The target is a MerR family transcriptional regulator from a Deltaproteobacteria bacterium.

Target sequence: MRFYSRTEIIKLLEIDDGFVEALEREDIVAPDAPARETGEFSEQMLERVRVAYNLVHDLEVNLPGVAIIVQMREEMSGLRHRLEGLLNDLRESSTDR

Starting antibody Fv, numbered sequentially along each chain: VH: QVQLTESGPGLVAPSQSLSITCTVSGFSLTSYKVHWVRQPPGKGLEWLVVIYKDGDDSYNSALKSRLSISKDNSKSQVFLKMNSLQTDDTAMYYCARDNYFDYWGQGTTLTVSS VL: DIELTQSPATLSVTPGDSVSLSCRASQSIAMLVHWYQQKSHESPRLLIKYADELESGIPSRFSGSGSGTDFTLSINSVETEDFGMYFCQQSMRFPHTFGGGTKLEIK

The predicted pose of the binder on its target:
Amino acid sequence: MRFYSRTEIIKLLEIDDGFVEALEREDIVAPDAPARETGEFSEQMLERVRVAYNLVHDLEVNLPGVAIIVQMREEMSGLRHRLEGLLNDLRESSTDR
Amino acid sequence: QVQLTESGPGLVAPSQSLSITCTVSGFSLTSYKVHWVRQPPGKGLEWLVVIYKDGDDSYNSALKSRLSISKDNSKSQVFLKMNSLQTDDTAMYYCARDNYFDYWGQGTTLTVSS
Amino acid sequence: DIELTQSPATLSVTPGDSVSLSCRASQSIAMLVHWYQQKSHESPRLLIKYADELESGIPSRFSGSGSGTDFTLSINSVETEDFGMYFCQQSMRFPHTFGGGTKLEIK
């Protein structure tokens, strides 16, 4: 699993770290790397920053709205993953007959 | 007490290079990022470049081909170099700290004139 | 680039008046706006960070508001020391950009 420093996120997304700080103040992103890692943020946190930027910049969503949308997006992704896993289990059971 | 102080050549001929230094005190360059901002006489402010705590940098893309930034953490100095100077590079050059520029230097004047 | 448009360009007032200065962004920048005062022959001085956070040492007659694209710097009961230039700046995306400024001058 790869972890990103704050500077890596800033350069990858061409945003300033002030935006990342604003997201942290709203509890939308947080440093989630294990203490042994040199990076601060997981790929999940990088994706949250990317989505948050697009919501603010392109759709003029306020940061409380961003927090809700990011949370809902991740819950839906998790449910979709579990559903796909269940469908694959059912398919494999059918083929094993 | 936090201070930033710029120093530079003052007067430079066109097509030459600028080298200016920001000397900081009251904080460590490993703890804060530093920006360069310029202001032409009687005009507004233009952001140039930032150097981060870890030494990485981000440039104003309009000027990126002519700018470079570096620092020496042990000497508490940040260095700006600008190549191919033109008369419209005449301005006051400031260094400033953090994202919201809580501290600014007094500025150093650059005049580009033949 | 994110353009910041300040209005009015000049504001002539008498000490004791209350005023509001406008900064409008070409794209949403959330609350990532900072306000500076610059007097003649001086460096800019930070007044307000993150749209509404008053910087330590700045008089409480200064306040900021806004989010998204529309931001306001307010000065309650202008004092003679407040005359000068005021700039807004965005820190959401590179390049950082500044507004063109509002000159606050004595009527």

Every complex described here is a computer model, and every binding outcome is a prediction rather than a measurement.

The first variant changes heavy-chain asparagine 99 to arginine and light-chain phenylalanine 94 to isoleucine. It is expected to be a weaker binder than its parent, the starting design. In the parent, Asn99 hydrogen-bonds to target Asp17, and Phe94 rests against target Ile10, Ile15 and Asp16. The variant cannot be placed reliably on the target, so neither edit can be singled out.

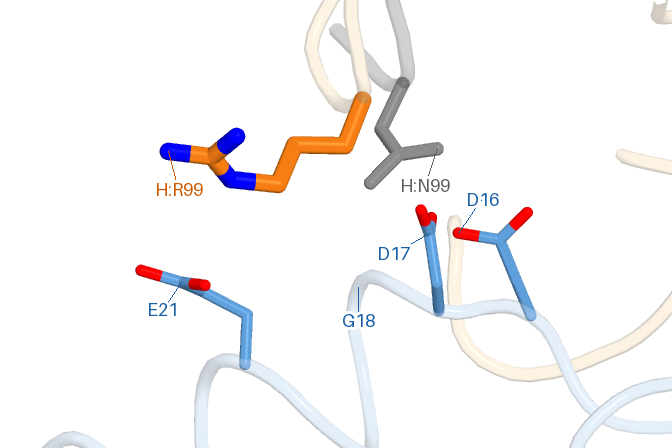
Heavy-chain asparagine 99 to arginine near target Asp16, Asp17, Gly18 and Glu21, with the old side chain gray, the new one orange and target residues blue. In every panel, a dashed line is a polar contact in that particular model; the text goes by what most predictions agree on, which may be fewer bonds.

Changing light-chain leucine 32 to proline leaves predicted binding about the same. Contact shifts from target Phe19 to Gly18. Light-chain Ala30 gains packing against target Val56 and Leu63, perhaps offsetting a lost hydrogen bond between heavy-chain Asn99 and target Asp17. The parent is kept.

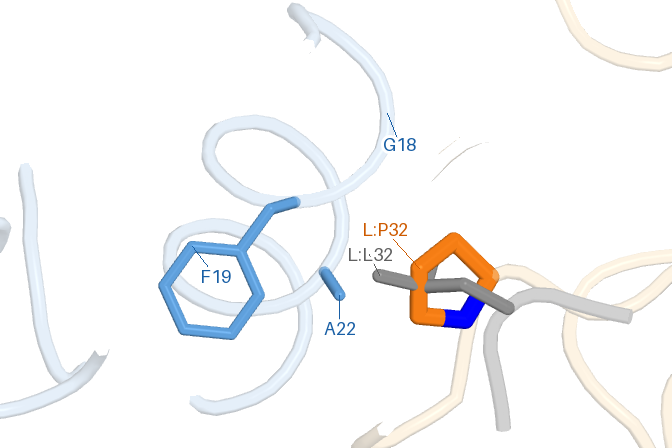
Light-chain leucine 32 to proline, beside target Gly18, Phe19 and Ala22.

With light-chain arginine 93 to lysine, the variant is expected to bind much like the parent, which stays. Arginine forms a salt bridge with target Glu14 and both hydrogen-bonds to and packs against target Tyr53. Lysine keeps the charge but only grazes them, so the contacts do not explain the unchanged outcome.

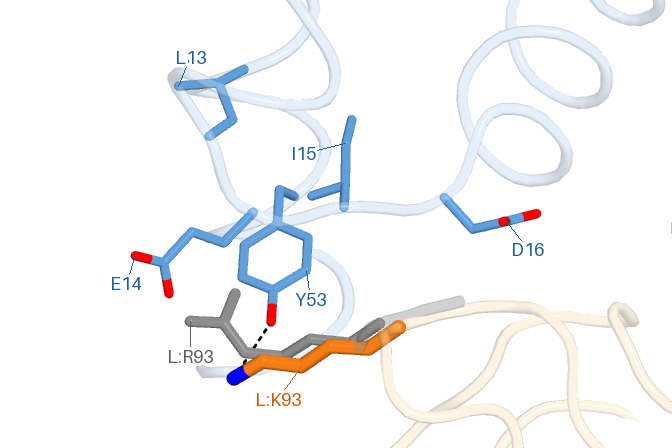
Light-chain arginine 93 to lysine, with target Glu14, Asp16 and Tyr53.

Light-chain leucine 32 to arginine is expected to give a much weaker binder. Leucine lies against target Phe19, whereas the arginine variant has no dependable modeled position. A long, charged side chain probably suits this nonpolar spot poorly, although the compact, nonpolar proline is tolerated.

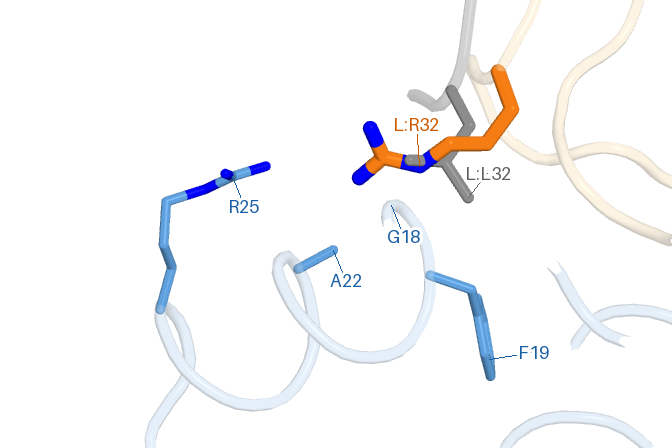
Light-chain leucine 32 to arginine, near target Phe19, Ala22 and Arg25.

The next variant combines light-chain tyrosine 50 to lysine with light-chain serine 91 to aspartate, and is expected to be a weaker binder. In the parent, Tyr50 hydrogen-bonds to target Glu21 and Ser91 brushes target Asp16. An aspartate there might repel Asp16, but the modeled complex is too uncertain to show this, and either edit could be responsible.

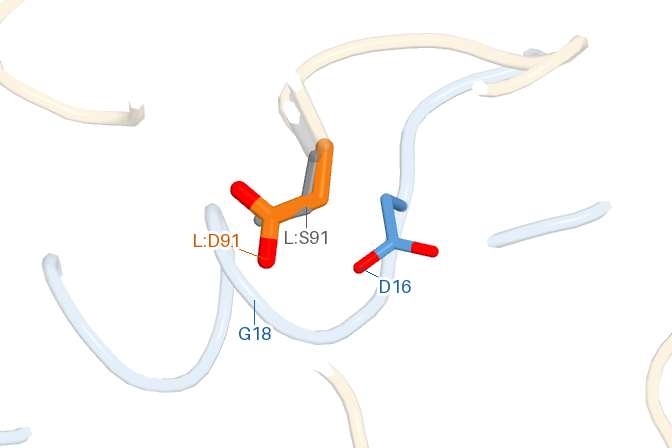
Light-chain serine 91 to aspartate, beside target Asp16 and Gly18.

Predicted binding hardly moves with heavy-chain asparagine 99 to threonine. The hydrogen bond to target Asp17 gives way to one with Glu21 and to packing against Gly18, while light-chain Arg93 gains a hydrogen bond to the backbone of target Glu14. One small polar residue apparently substitutes for another, and the parent stays.

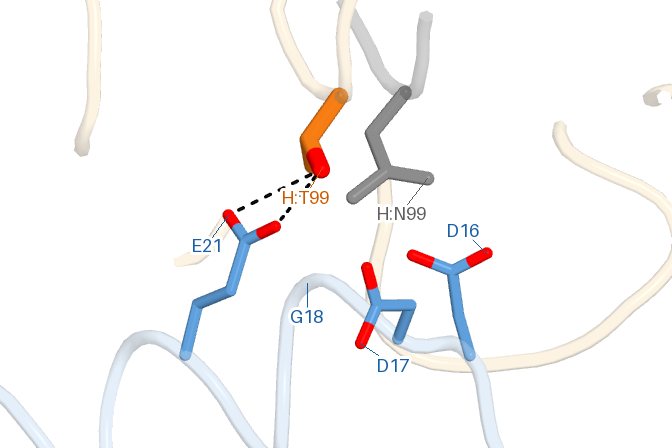
Heavy-chain asparagine 99 to threonine, with target Asp17, Gly18 and Glu21.

Together, light-chain leucine 32 to serine and light-chain phenylalanine 94 to histidine are expected to make a far weaker binder. Both put polar groups where nonpolar side chains meet the target, at Phe19 and around Ile10 and Ile15 respectively. Lost hydrophobic contact is a plausible cause, though no reliable arrangement emerges to confirm it or to separate the edits.

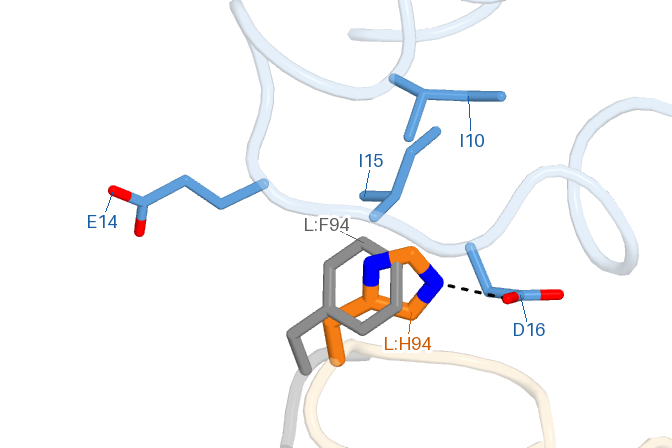
Light-chain phenylalanine 94 to histidine, near target Ile10, Ile15 and Asp16.

A variant with light-chain tyrosine 50 to arginine is expected to bind about as well as the parent. The hydrogen bond to target Glu21 disappears, and the arginine lies against target Arg25 despite their shared charge. Heavy-chain Asn99 switches its hydrogen bond from target Asp17 to Glu21, which may partly compensate. The starting design remains the parent.

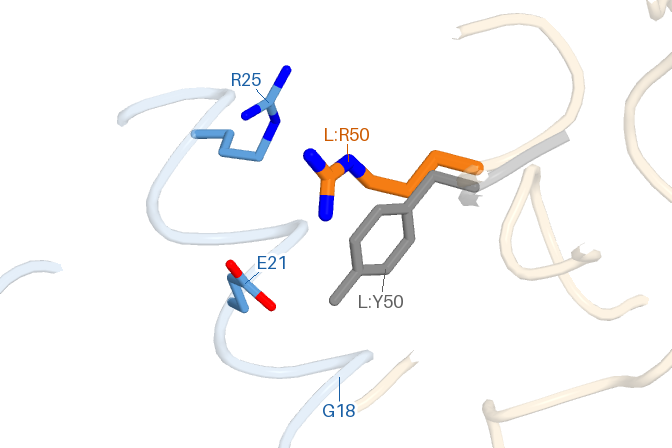
Light-chain tyrosine 50 to arginine, with target Gly18, Glu21 and Arg25.

Pairing heavy-chain lysine 33 to glutamine with light-chain aspartate 52 to threonine yields what is expected to be a stronger binder. Lysine's salt bridges to target Asp16 and Asp17 are lost, and glutamine only skims Asp17, but heavy-chain Asn99 gains a hydrogen bond to target Glu21. Light-chain position 52 has no lasting target contact in either form. Salt bridges may not always repay the cost of stripping water from their charges, though the gain cannot be assigned to one edit. This variant becomes the parent.

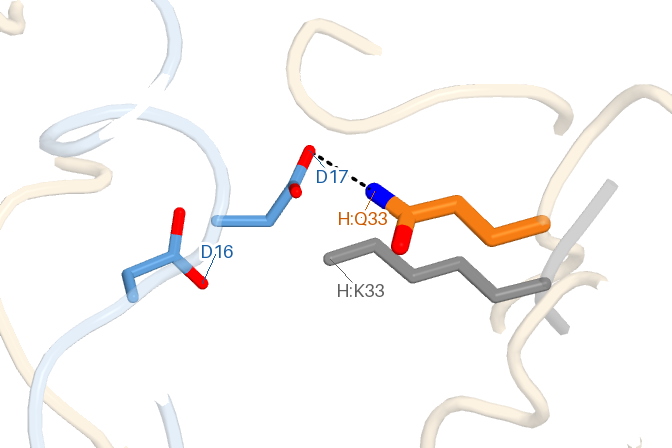
Heavy-chain lysine 33 to glutamine, beside target Asp16 and Asp17.

Heavy-chain serine 31 to aspartate makes no appreciable difference to predicted binding and is not kept. Neither residue touches the target consistently, so the added charge probably has little to act on.

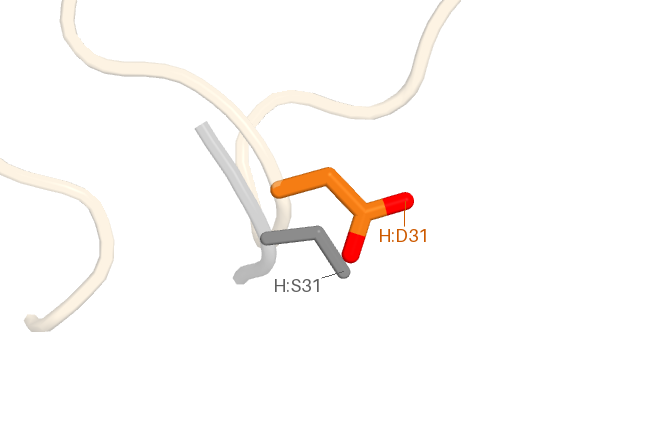
Heavy-chain serine 31 to aspartate, with no target residue near enough to draw.

Light-chain glutamine 27 to glutamate is likewise expected to match the parent, which stays. The similarly shaped glutamate preserves the hydrogen bond to target His57 and adds packing against it, while heavy-chain Asp56 loses its packing against target Lys11.

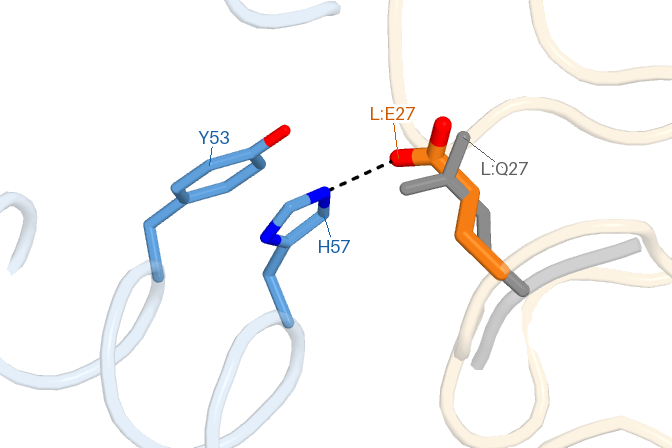
Light-chain glutamine 27 to glutamate, with target Tyr53 and His57.

When heavy-chain aspartate 57 to tryptophan accompanies light-chain tyrosine 50 to alanine, the result is expected to be a weaker binder. Tryptophan retains the backbone hydrogen bond to target Lys11 but cannot form aspartate's salt bridge. Alanine gives up tyrosine's hydrogen bond to target Glu21 and its packing against Arg25. Heavy-chain Tyr52 also loses contact with target Ile10, and light-chain Met31 with target Leu63. Any of these losses could contribute.

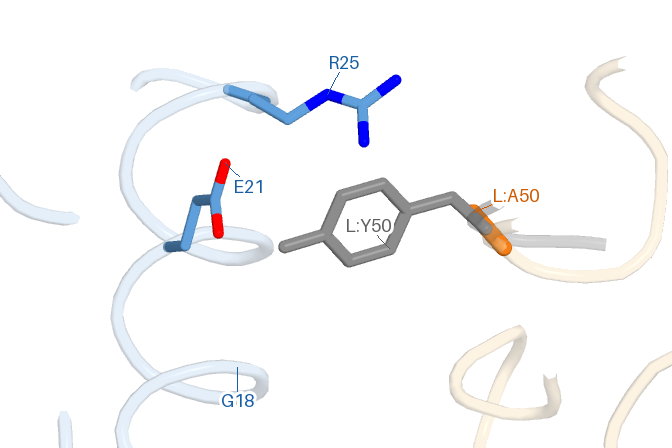
Light-chain tyrosine 50 to alanine, near target Gly18, Glu21 and Arg25.

Light-chain phenylalanine 94 to methionine is expected to produce a stronger binder. The ring packs against target Ile10, Ile15 and Asp16, whereas methionine only lightly meets Glu14, Ile15 and Asp16, and heavy-chain Asp57 loses its salt bridge to target Lys11. These contacts do not explain the gain, though a flexible, unbranched side chain may fit more easily. The edit is carried into the new parent.

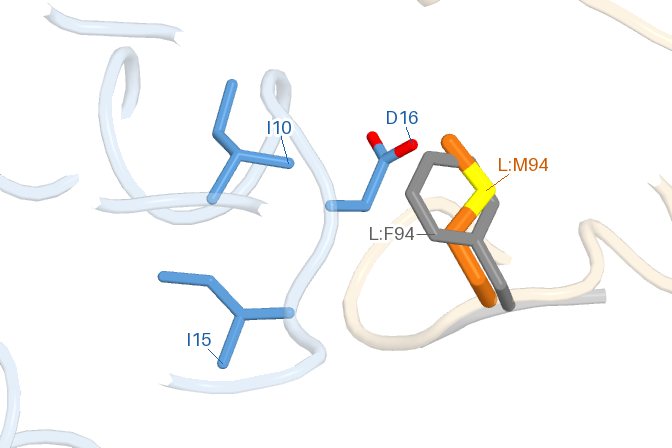
Light-chain phenylalanine 94 to methionine, with target Ile10, Ile15 and Asp16.

After heavy-chain serine 58 to alanine, predicted binding is essentially unchanged. A glancing contact with target Lys11 vanishes, as does the packing of heavy-chain Tyr52 against target Ile10. The serine hydroxyl seems to contribute little, and the parent is retained.

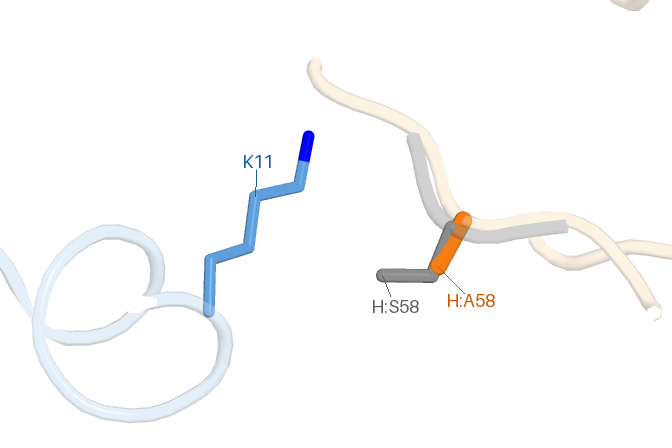
Heavy-chain serine 58 to alanine, near target Lys11.

The variant carrying light-chain serine 28 to aspartate is expected to be a weaker binder. Serine hydrogen-bonds to the backbone of target Val56 and packs against Val56 and Glu60. Aspartate keeps only the Glu60 contact, bringing two negative charges together. Repulsion and the missing hydrogen bond are the likely causes.

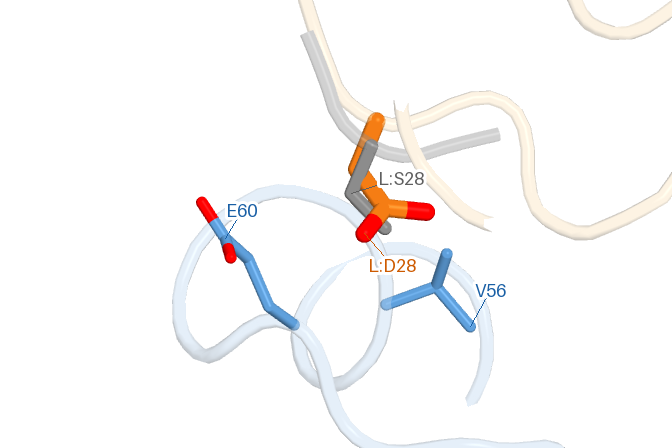
Light-chain serine 28 to aspartate, beside target Val56 and Glu60.

Heavy-chain aspartate 56 to arginine, made with light-chain tyrosine 50 to histidine, is expected to give a much weaker binder. Arginine still rests on target Thr7 and gains a hydrogen bond to Ser5, but the salt bridge and packing with Lys11 are gone. Histidine hydrogen-bonds to target Arg25 in place of tyrosine's bond to Glu21 and packing against Arg25. Reversing the charge beside Lys11 is a plausible cost, but the two effects cannot be separated.

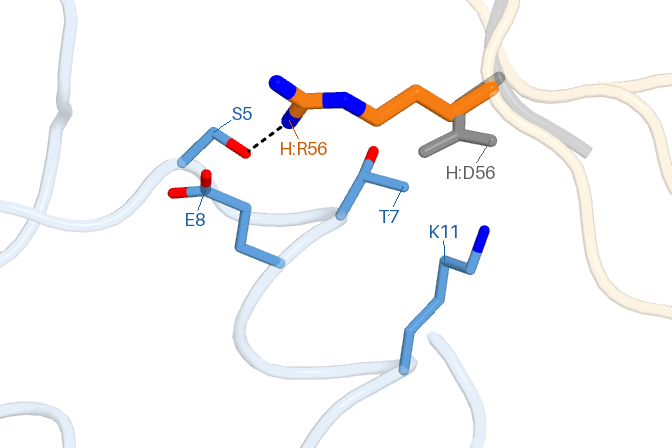
Heavy-chain aspartate 56 to arginine, with target Ser5, Thr7, Glu8 and Lys11.

With light-chain histidine 96 to threonine, the variant is expected to be a stronger binder. Histidine hydrogen-bonds to and packs against target Asp16, which the smaller threonine scarcely reaches. However, light-chain Met94 gains a backbone-to-backbone hydrogen bond with target Glu14, suggesting that the extra room lets the loop settle against the target. This edit is kept.

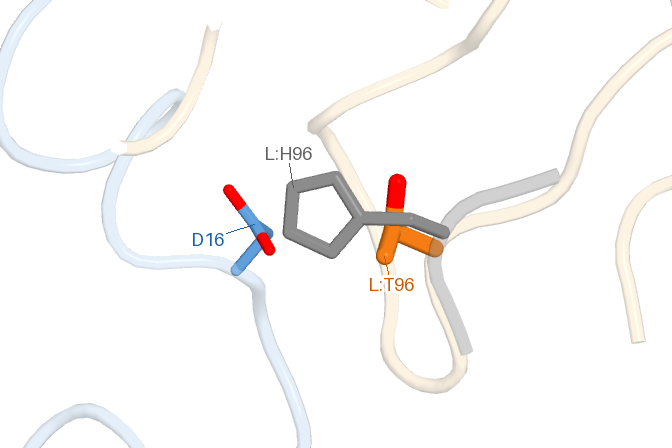
Light-chain histidine 96 to threonine, beside target Asp16.

That variant is the best overall and is expected to be a far stronger binder than the starting design. It carries heavy-chain Gln33 and light-chain Thr52, Met94 and Thr96, and its interface is modeled with confidence.

Final sequence: VH: QVQLTESGPGLVAPSQSLSITCTVSGFSLTSYQVHWVRQPPGKGLEWLVVIYKDGDDSYNSALKSRLSISKDNSKSQVFLKMNSLQTDDTAMYYCARDNYFDYWGQGTTLTVSS VL: DIELTQSPATLSVTPGDSVSLSCRASQSIAMLVHWYQQKSHESPRLLIKYATELESGIPSRFSGSGSGTDFTLSINSVETEDFGMYFCQQSMRMPTTFGGGTKLEIK

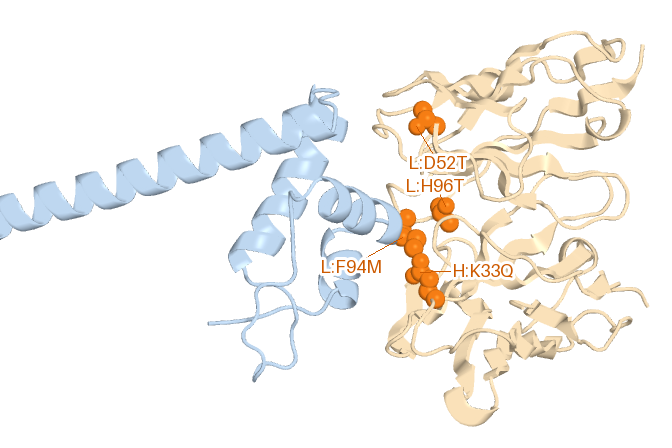
The final complex, with the target pale blue, the binder pale orange and the side chains that differ from the start as orange spheres.

The predictions favor a binder that covers target Phe19, Ala22, Tyr53, Val56 and Leu63 with nonpolar side chains, here light-chain Ala30, Met31, Leu32 and Met92. Along target Glu14 to Asp16, they favor backbone hydrogen bonds from light-chain positions 92 and 94, with flexible methionine at 94 and small threonine at 96. Neutral polar residues at heavy-chain positions 33 and 99 suffice for target Asp17 and Glu21.

Around this core, the best model pairs heavy-chain Asp56 with target Lys11, light-chain Glu53 with target Arg25, and light-chain Arg93 with target Glu14. Heavy-chain Tyr52 and Asp54 meet target Thr7, while light-chain Tyr50, Gln27 and Ser28 hydrogen-bond to target Glu21, His57 and the Val56 backbone, respectively.

The clearest things to avoid are arginine at light-chain position 32 and a negative charge at light-chain position 28, beside target Glu60. Paired edits also suggest caution about removing the acidic residues near target Lys11, adding one beside target Asp16, or making light-chain positions 32 and 94 polar.